Fitting a minibinder to an HPr domain-containing protein

An isoleucine projects from a helix on the target, an HPr domain-containing protein from Eubacteriales. A valine and a methionine lie close by, forming a nonpolar patch with lysines around its edge. A 75-residue minibinder meets this patch with its third and fourth helices. None of these binders has been made or assayed, and all structures and binding effects are predictions.

Target sequence: MKQEKLTILAQAGIHARPAGNLAKAAKTFKSTITLNKDGKIAKATNVISIMGLAAKQNSEIILSVDGEDENEAFEAMKKIILEAE

Starting binder sequence: SSEEAIIELVRELLKALKENGRPDRELFRRVRREFGGKMSEEELEEVFRDAVEAAEESDGSDEEVAKMVLEFIKQ

Structure prediction before any mutation:
Amino acid sequence: MKQEKLTILAQAGIHARPAGNLAKAAKTFKSTITLNKDGKIAKATNVISIMGLAAKQNSEIILSVDGEDENEAFEAMKKIILEAE
Amino acid sequence: SSEEAIIELVRELLKALKENGRPDRELFRRVRREFGGKMSEEELEEVFRDAVEAAEESDGSDEEVAKMVLEFIKQ
């Protein structure tokens, strides 16, 4: 399992577009992927759950990835989160 | 307003999906017609299934979930 706390840099936060990109990427991996904001947990394969986190700029989320492809999945998801606009 | 009418249509589609395990095809076609076919039928169905799962896993209202669905498909 890989887990890291990340700060949201995107001015609009994790809105519909980055949420869609996250869900699409998460579906390509076999690992279980979750996002946790202040104790609220979203499965990263579910775009509506991600949007429901309402993660704003400068808030923190915990990315958790557990599975056989967790290294690749973690790096891919982390990149989308940190490079979201 | 037309946005409120669309939100209600999305809510009805979510309700049908919950009750029947599959989308109401007529309501689904109406949602697709409103958005000009920007999303494939498969992509749109997946978003609605995500919405049902999200609503069942949280105490959030179906209305809030429907608004998120609309926000996502409008982009």

Each step makes replacements in the current lead, the best design so far. The first puts glutamate in place of Ala54, lysine in place of Met68 and methionine in place of Gln75. Ala54, on helix 3, touches the target's projecting isoleucine, Ile48. Met68, on helix 4, covers target Ile48, Met51 and Gly52, and the terminal Gln75 hydrogen-bonds to the backbone of target Arg17. Following these replacements, the binder is predicted to bind about as tightly as the starting design, which remains the lead. Glu54 gains a hydrogen bond to target Ser49 while Met75 gives up the one to Arg17, perhaps an even trade. Lys68 keeps methionine's contacts, probably through its long hydrocarbon stem.

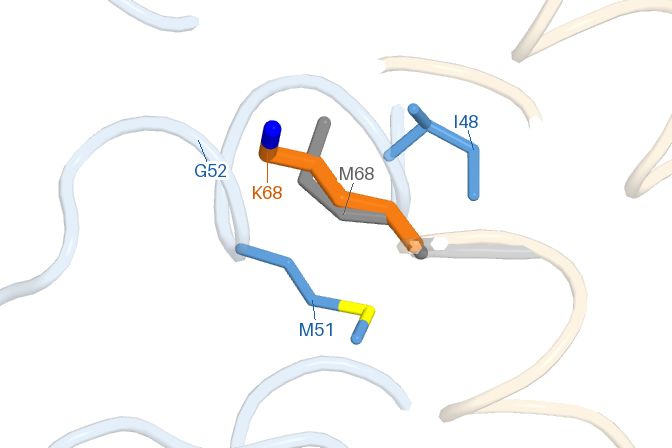
Lysine in place of Met68 beside target Ile48, Met51 and Gly52, with the old side chain gray, the new one orange and target residues blue. These views use one predicted model apiece and draw its polar contacts as dashes; the text follows the consensus of the predictions, so the two can differ.

The next step tries glycine in place of Ala54 and glutamine in place of Met68, both neighbors of target Ile48. For this variant, the predicted affinity declines sharply. Neither new residue rests on Ile48, although binder Ala51 now does, and hydrogen bonds from binder Asp50 and Glu53 disappear. Stripping nonpolar cover from the isoleucine plausibly unsettles the polar contacts nearby.

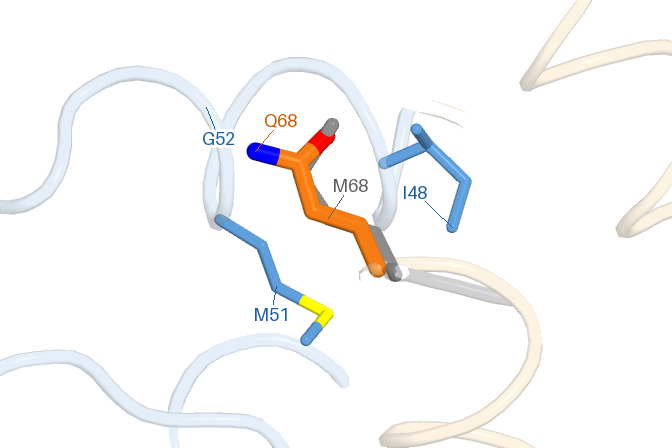
Glutamine in place of Met68, with target Ile48, Met51 and Gly52.

The starting design next receives tyrosine in place of Asp50, aspartate in place of Glu57 and leucine in place of Phe72. Asp50 hydrogen-bonds to the backbone of target Val47 and, through its own backbone, to target Asn46. Glu57 pairs with target Lys43, and Phe72 lies across target Ala16, Gly20, Val47 and Met51. In this model, the replacements appear to leave the binder far worse at binding. No reliable bound arrangement emerges, so the contacts cannot explain the loss.

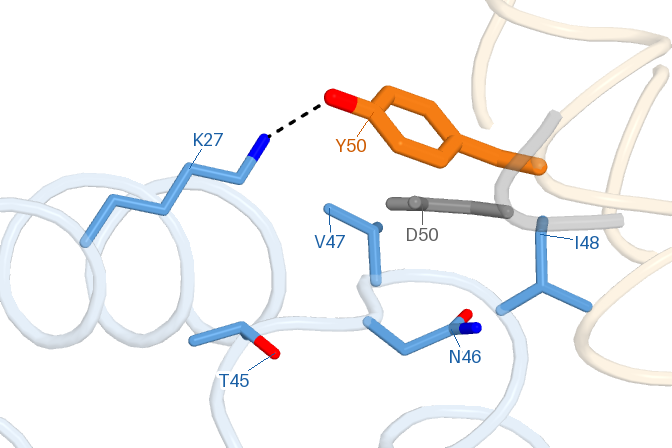
Tyrosine in place of Asp50 near target Asn46, Val47 and Ile48.

Another step puts valine in place of Ala54, glutamate in place of Ser58 and tyrosine in place of Phe72. The alanine and phenylalanine touch the nonpolar patch, while Ser58, in a loop, has no lasting target contact. Given these replacements, the binder is expected to bind better, and it becomes the current lead. Val54 reaches target Ser49 as well as Ile48, and Tyr72 keeps the old ring's contacts. Glu58 forms a salt bridge with target Lys40, though Glu57 loses its own with Lys43. Fuller packing or the new charge pair could account for the gain.

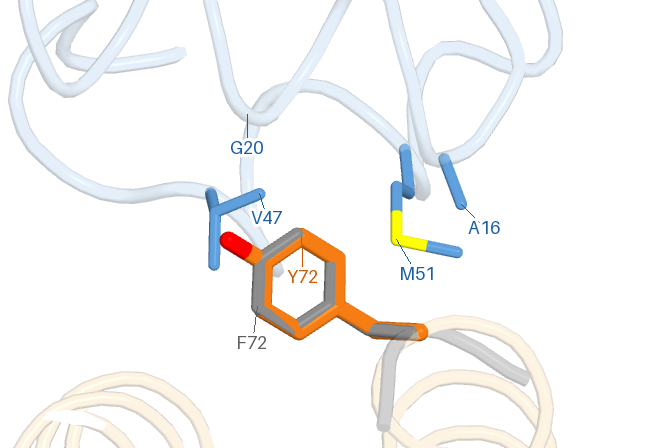
Tyrosine in place of Phe72, with target Ala16, Gly20, Val47 and Met51.

This lead receives glycine in place of Ala51, which only grazes target Ile48, and arginine in place of Gly60, a loop residue with no regular partner. Following these replacements, the binder is predicted to bind more tightly, and both are carried forward. Arg60 lies against target Gly52 and hydrogen-bonds to its backbone, apparently outweighing the like charge of nearby Lys40. Binder Glu57 regains target Lys43, and Glu58 bonds to target Ser49. Gly51 still only grazes Ile48, but may help the helix settle.

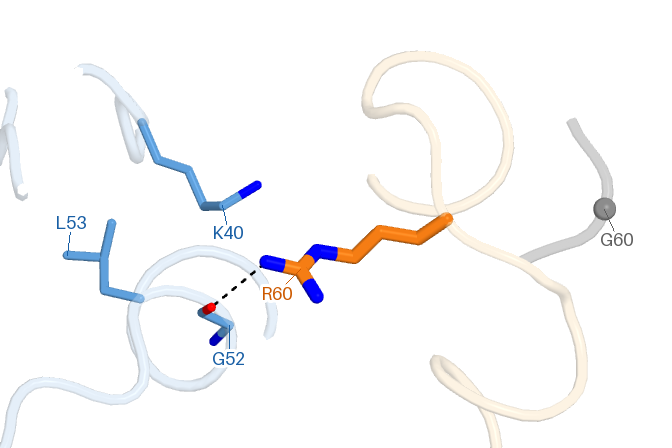
Arginine in place of Gly60 near target Lys40, Gly52 and Leu53, with the old binder laid onto the new pose.

Next come leucine in place of the binder's own Val47, leucine in place of Met68 and alanine in place of Glu71. The valine and methionine touch target Ile48, and the glutamate leans on target Met51. For this variant, the computed affinity holds steady, and the lead is unchanged. Both leucines still reach Ile48, while Leu68 loses target Gly52 and Ala71 only skims the surface, suggesting that these outer contacts matter less.

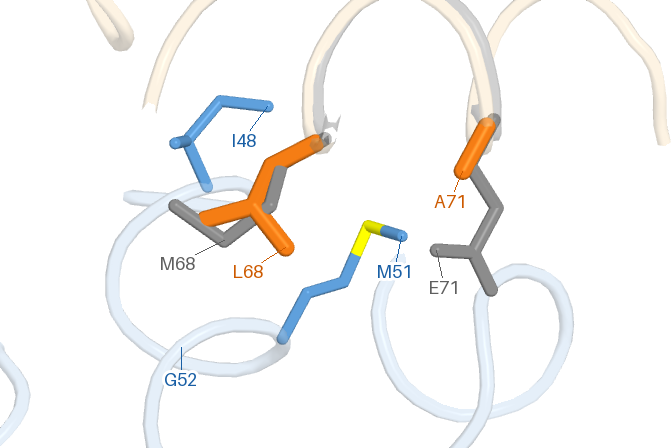
Leucine in place of Met68 and alanine in place of Glu71, with target Ile48, Met51 and Gly52.

The same two leucines are then combined with arginine in place of Lys38, a loop residue outside the interface. In this model, the set appears to leave the binder no better or worse at binding, and it is not kept. Arg38 finds no partner, and the leucines again seem adequate as nonpolar cover for target Ile48.

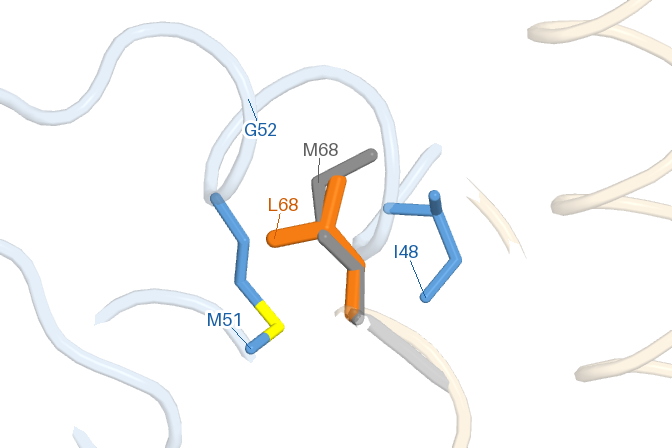
Leucine in place of Met68 beside target Ile48, Met51 and Gly52.

The following step puts aspartate in place of Glu46, leucine in place of Asp50 and leucine in place of Tyr72. Glu46 forms a salt bridge with target Lys27, Asp50 holds the target backbone, and Tyr72 spans two target helices. Given these replacements, the binder is expected to bind far worse. Asp46 loses Lys27, Leu50 has no polar group to offer the backbone of target Val47, and Leu72 loses target Ala16 and Gly20. Any of these losses could contribute.

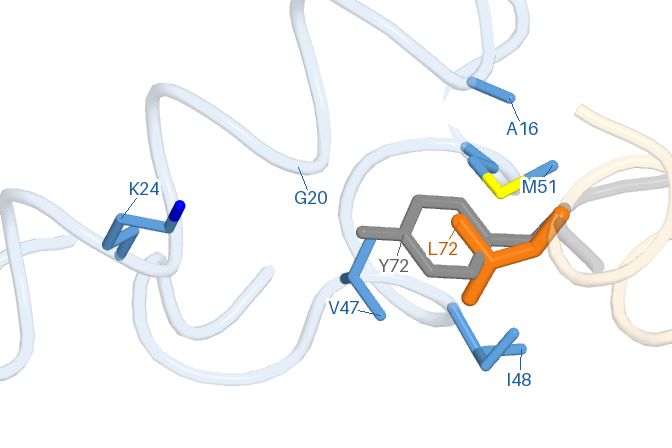
Leucine in place of Tyr72 among target Ala16, Gly20, Val47 and Met51.

Histidine in place of Asp50 is then paired with valine in place of Met68, changing residues that both touch target Ile48. Following these replacements, the binder is predicted to bind less tightly. Val68 retains methionine's partners, but His50 lacks the bond to the backbone of target Val47, and binder Arg60 lets go of target Gly52. The missing hydrogen bonds are a likely cause, though either replacement may be responsible.

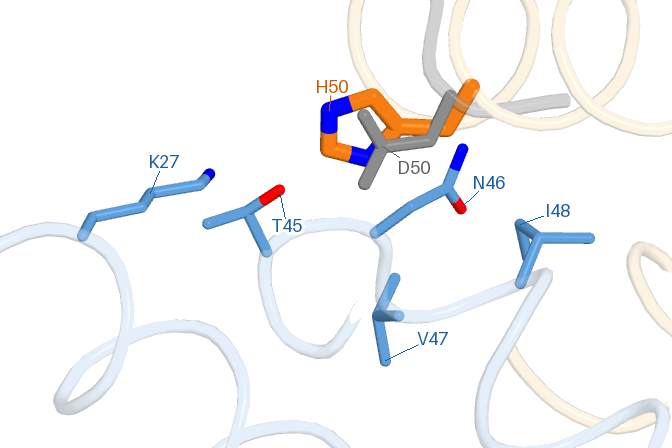
Histidine in place of Asp50, with target Asn46, Val47 and Ile48.

The lead next takes threonine in place of Asp50, asparagine in place of Arg60 and tyrosine in place of Met68. The first two old residues bond to the target backbone at Val47 and Gly52, and the third covers the nonpolar patch. For this variant, the predicted affinity declines steeply. The binder cannot be placed with confidence, so the cause remains open.

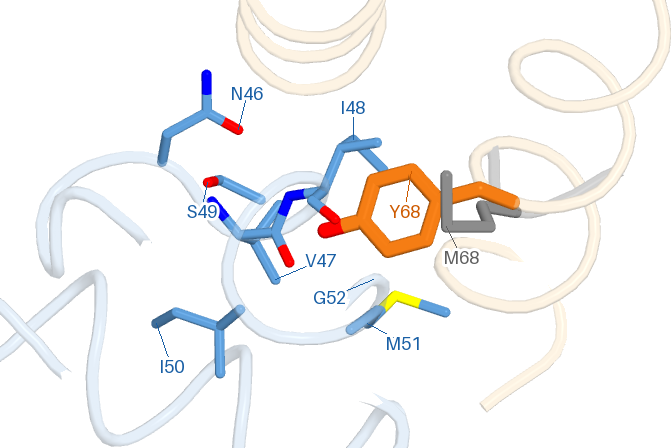
Tyrosine in place of Met68 near target Ile48, Met51 and Gly52, with the variant laid onto the earlier design's pose.

Arginine in place of Lys15, which sits off the interface on helix 1, now accompanies leucine in place of binder Val47, which touches target Ile48. In this model, the pair appears to leave binding much as it was, and the lead stands. Arg15 makes no lasting contact and Leu47 keeps Ile48, so valine and leucine seem to serve equally here.

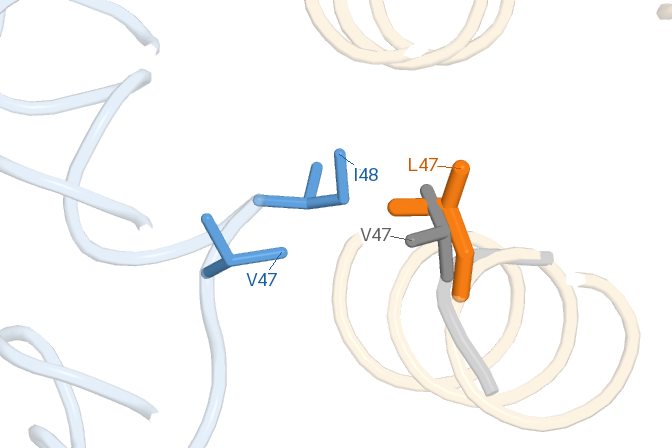
Leucine in place of binder Val47, beside the target's Val47 and Ile48.

Also on helix 1, a step puts threonine in place of Leu13, lysine in place of binder Ala16 and glutamate in place of Asn20. None of the old residues steadily touches the target. Given these replacements, the binder is expected to bind better, and it becomes the current lead. The new residues also stay clear of the target, so contacts do not explain the gain. An effect on the binder's own fold is one possibility.

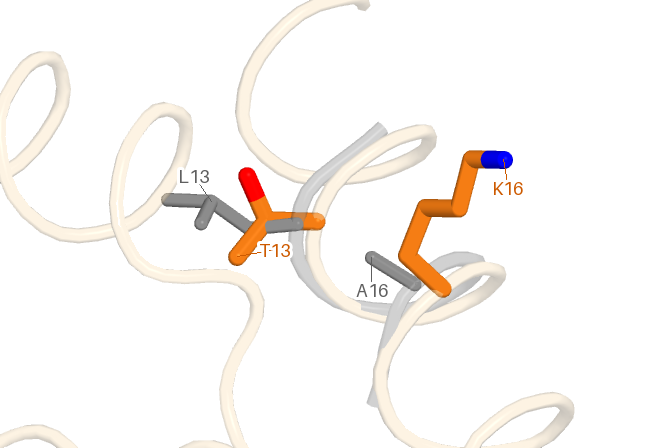
Threonine in place of Leu13 and lysine in place of binder Ala16, with no target residue near enough to draw.

On helix 3, the next replacements are aspartate in place of Glu46, glutamate in place of Asp50 and proline in place of Glu53. Glu46 pairs with target Lys27, Asp50 bonds to target Asn46 and Val47, and Glu53 engages target Lys43 and Asn46. Following these replacements, the binder is predicted to bind less tightly. Glu50 keeps aspartate's hydrogen bonds and takes over Lys27, which Asp46 no longer reaches. Pro53, however, loses its predecessor's polar contacts and may distort the helix.

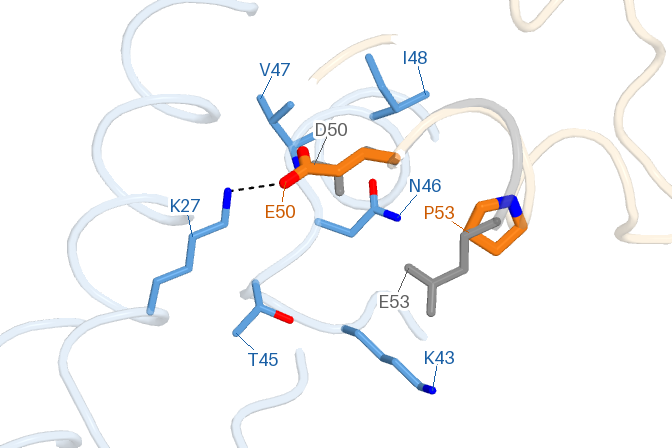
Glutamate in place of Asp50 and proline in place of Glu53, with target Lys27, Lys43, Asn46 and Val47.

Valine in place of Glu46 and proline in place of Asp50 again alter the partners of target Lys27 and Val47. For this variant, the modelled affinity declines. Val46 has no charge to offer the lysine, and Pro50 touches target Val47 without bonding to its backbone. Nonpolar contact seems a poor substitute at these positions.

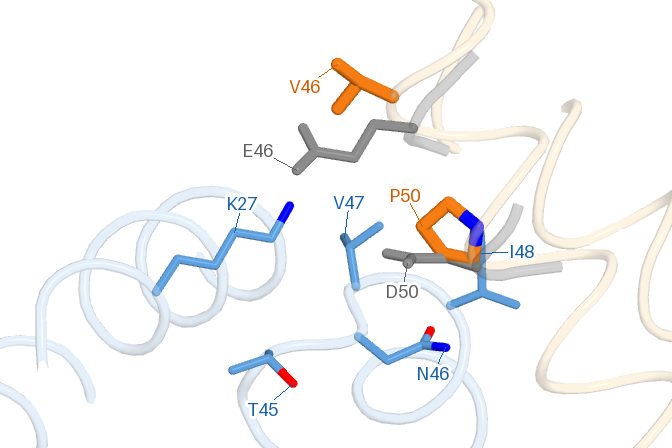
Proline in place of Asp50 and valine in place of Glu46, with target Lys27, Asn46, Val47 and Ile48.

Another step brings alanine in place of Lys18, asparagine in place of Asp50 and phenylalanine in place of Tyr72. Lys18 is off the interface, whereas the other two both meet target Val47. In this model, the replacements appear to leave the binder neither better nor worse at binding, and the lead is retained. Ala18 has no partner, while Asn50 and Phe72 reproduce the old contacts. This suggests that hydrogen bonding matters more than charge at position 50, and the ring more than its hydroxyl at position 72.

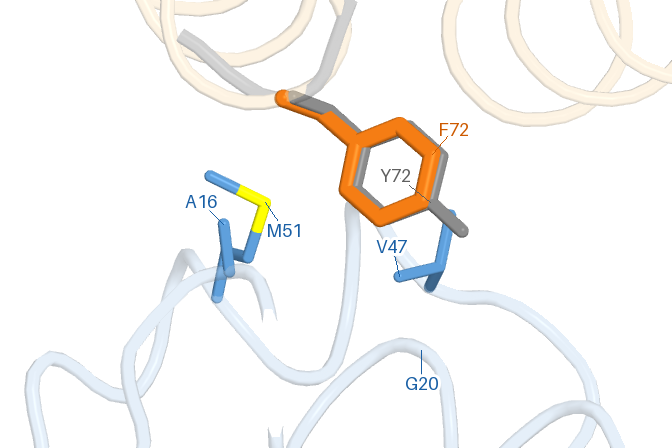
Phenylalanine in place of Tyr72, with target Ala16, Gly20, Val47 and Met51.

The lead then receives isoleucine in place of Gly51, lysine in place of Glu58 and valine in place of Tyr72. Gly51 grazes target Ile48, Glu58 bonds to target Ser49, and Tyr72 stretches from target Ala16 to Met51. Given these replacements, the binder is expected to bind far worse. Val72 reaches only Met51, Lys58 loses Ser49, and Arg60 loses its hydrogen bond. Binder Val47 and Asp50 leave Ile48, perhaps displaced by the bulk of Ile51. A new salt bridge from binder Asp59 to target Lys40 evidently does not compensate.

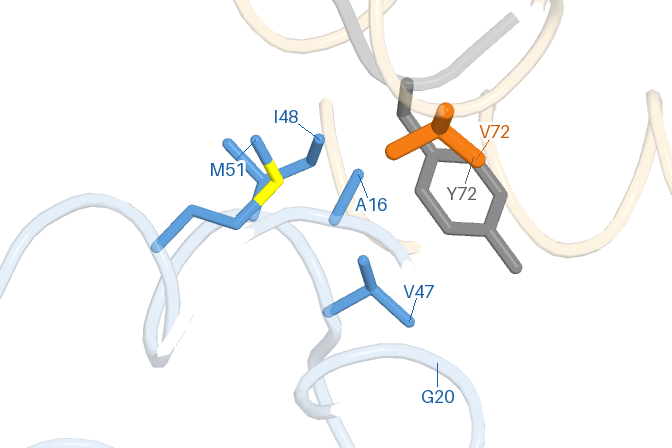
Valine in place of Tyr72 among target Ala16, Gly20, Val47 and Met51.

The best design overall carries Thr13, Lys16, Glu20, Gly51, Val54, Glu58, Arg60 and Tyr72. It is predicted to bind far better than the starting design, and its interface is modelled with confidence.

Final binder sequence: SSEEAIIELVRETLKKLKEEGRPDRELFRRVRREFGGKMSEEELEEVFRDGVEVAEEEDRSDEEVAKMVLEYIKQ

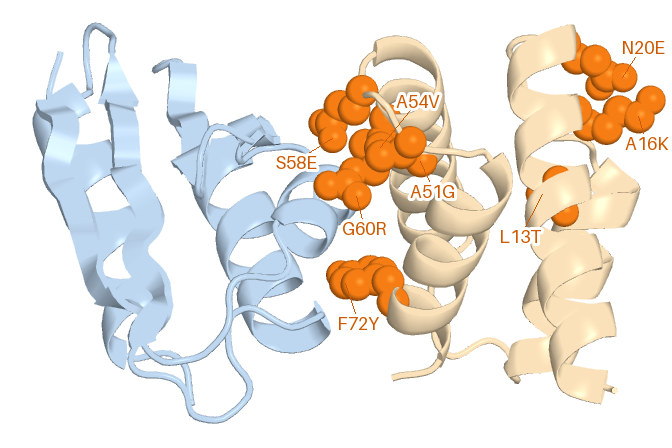
The whole final complex, with the target pale blue, the binder pale orange and side chains that differ from the start as orange spheres.

The predictions favor a binder that surrounds target Ile48 with nonpolar groups: valine or leucine at binder position 47, valine at 54 and 69, and methionine or leucine at 68, where lysine also seems tolerated. They favor a small residue at 51 and an aromatic ring at 72, broad enough to cover target Ala16, Gly20, Val47 and Met51.

Around this core, they favor aspartate or asparagine at 50 to bond to the backbone of target Val47, and arginine at 60 to reach that of Gly52. Glutamates suit position 46, facing target Lys27, positions 53 and 57, facing Lys43, and position 58, near Ser49. The choices to avoid, each seen only alongside other replacements, are an aliphatic residue at 72, a side chain at 50 that gives up the bond to the target backbone, glycine at 54 with glutamine at 68, a shorter side chain at 46, bulk at 51 and proline within helix 3.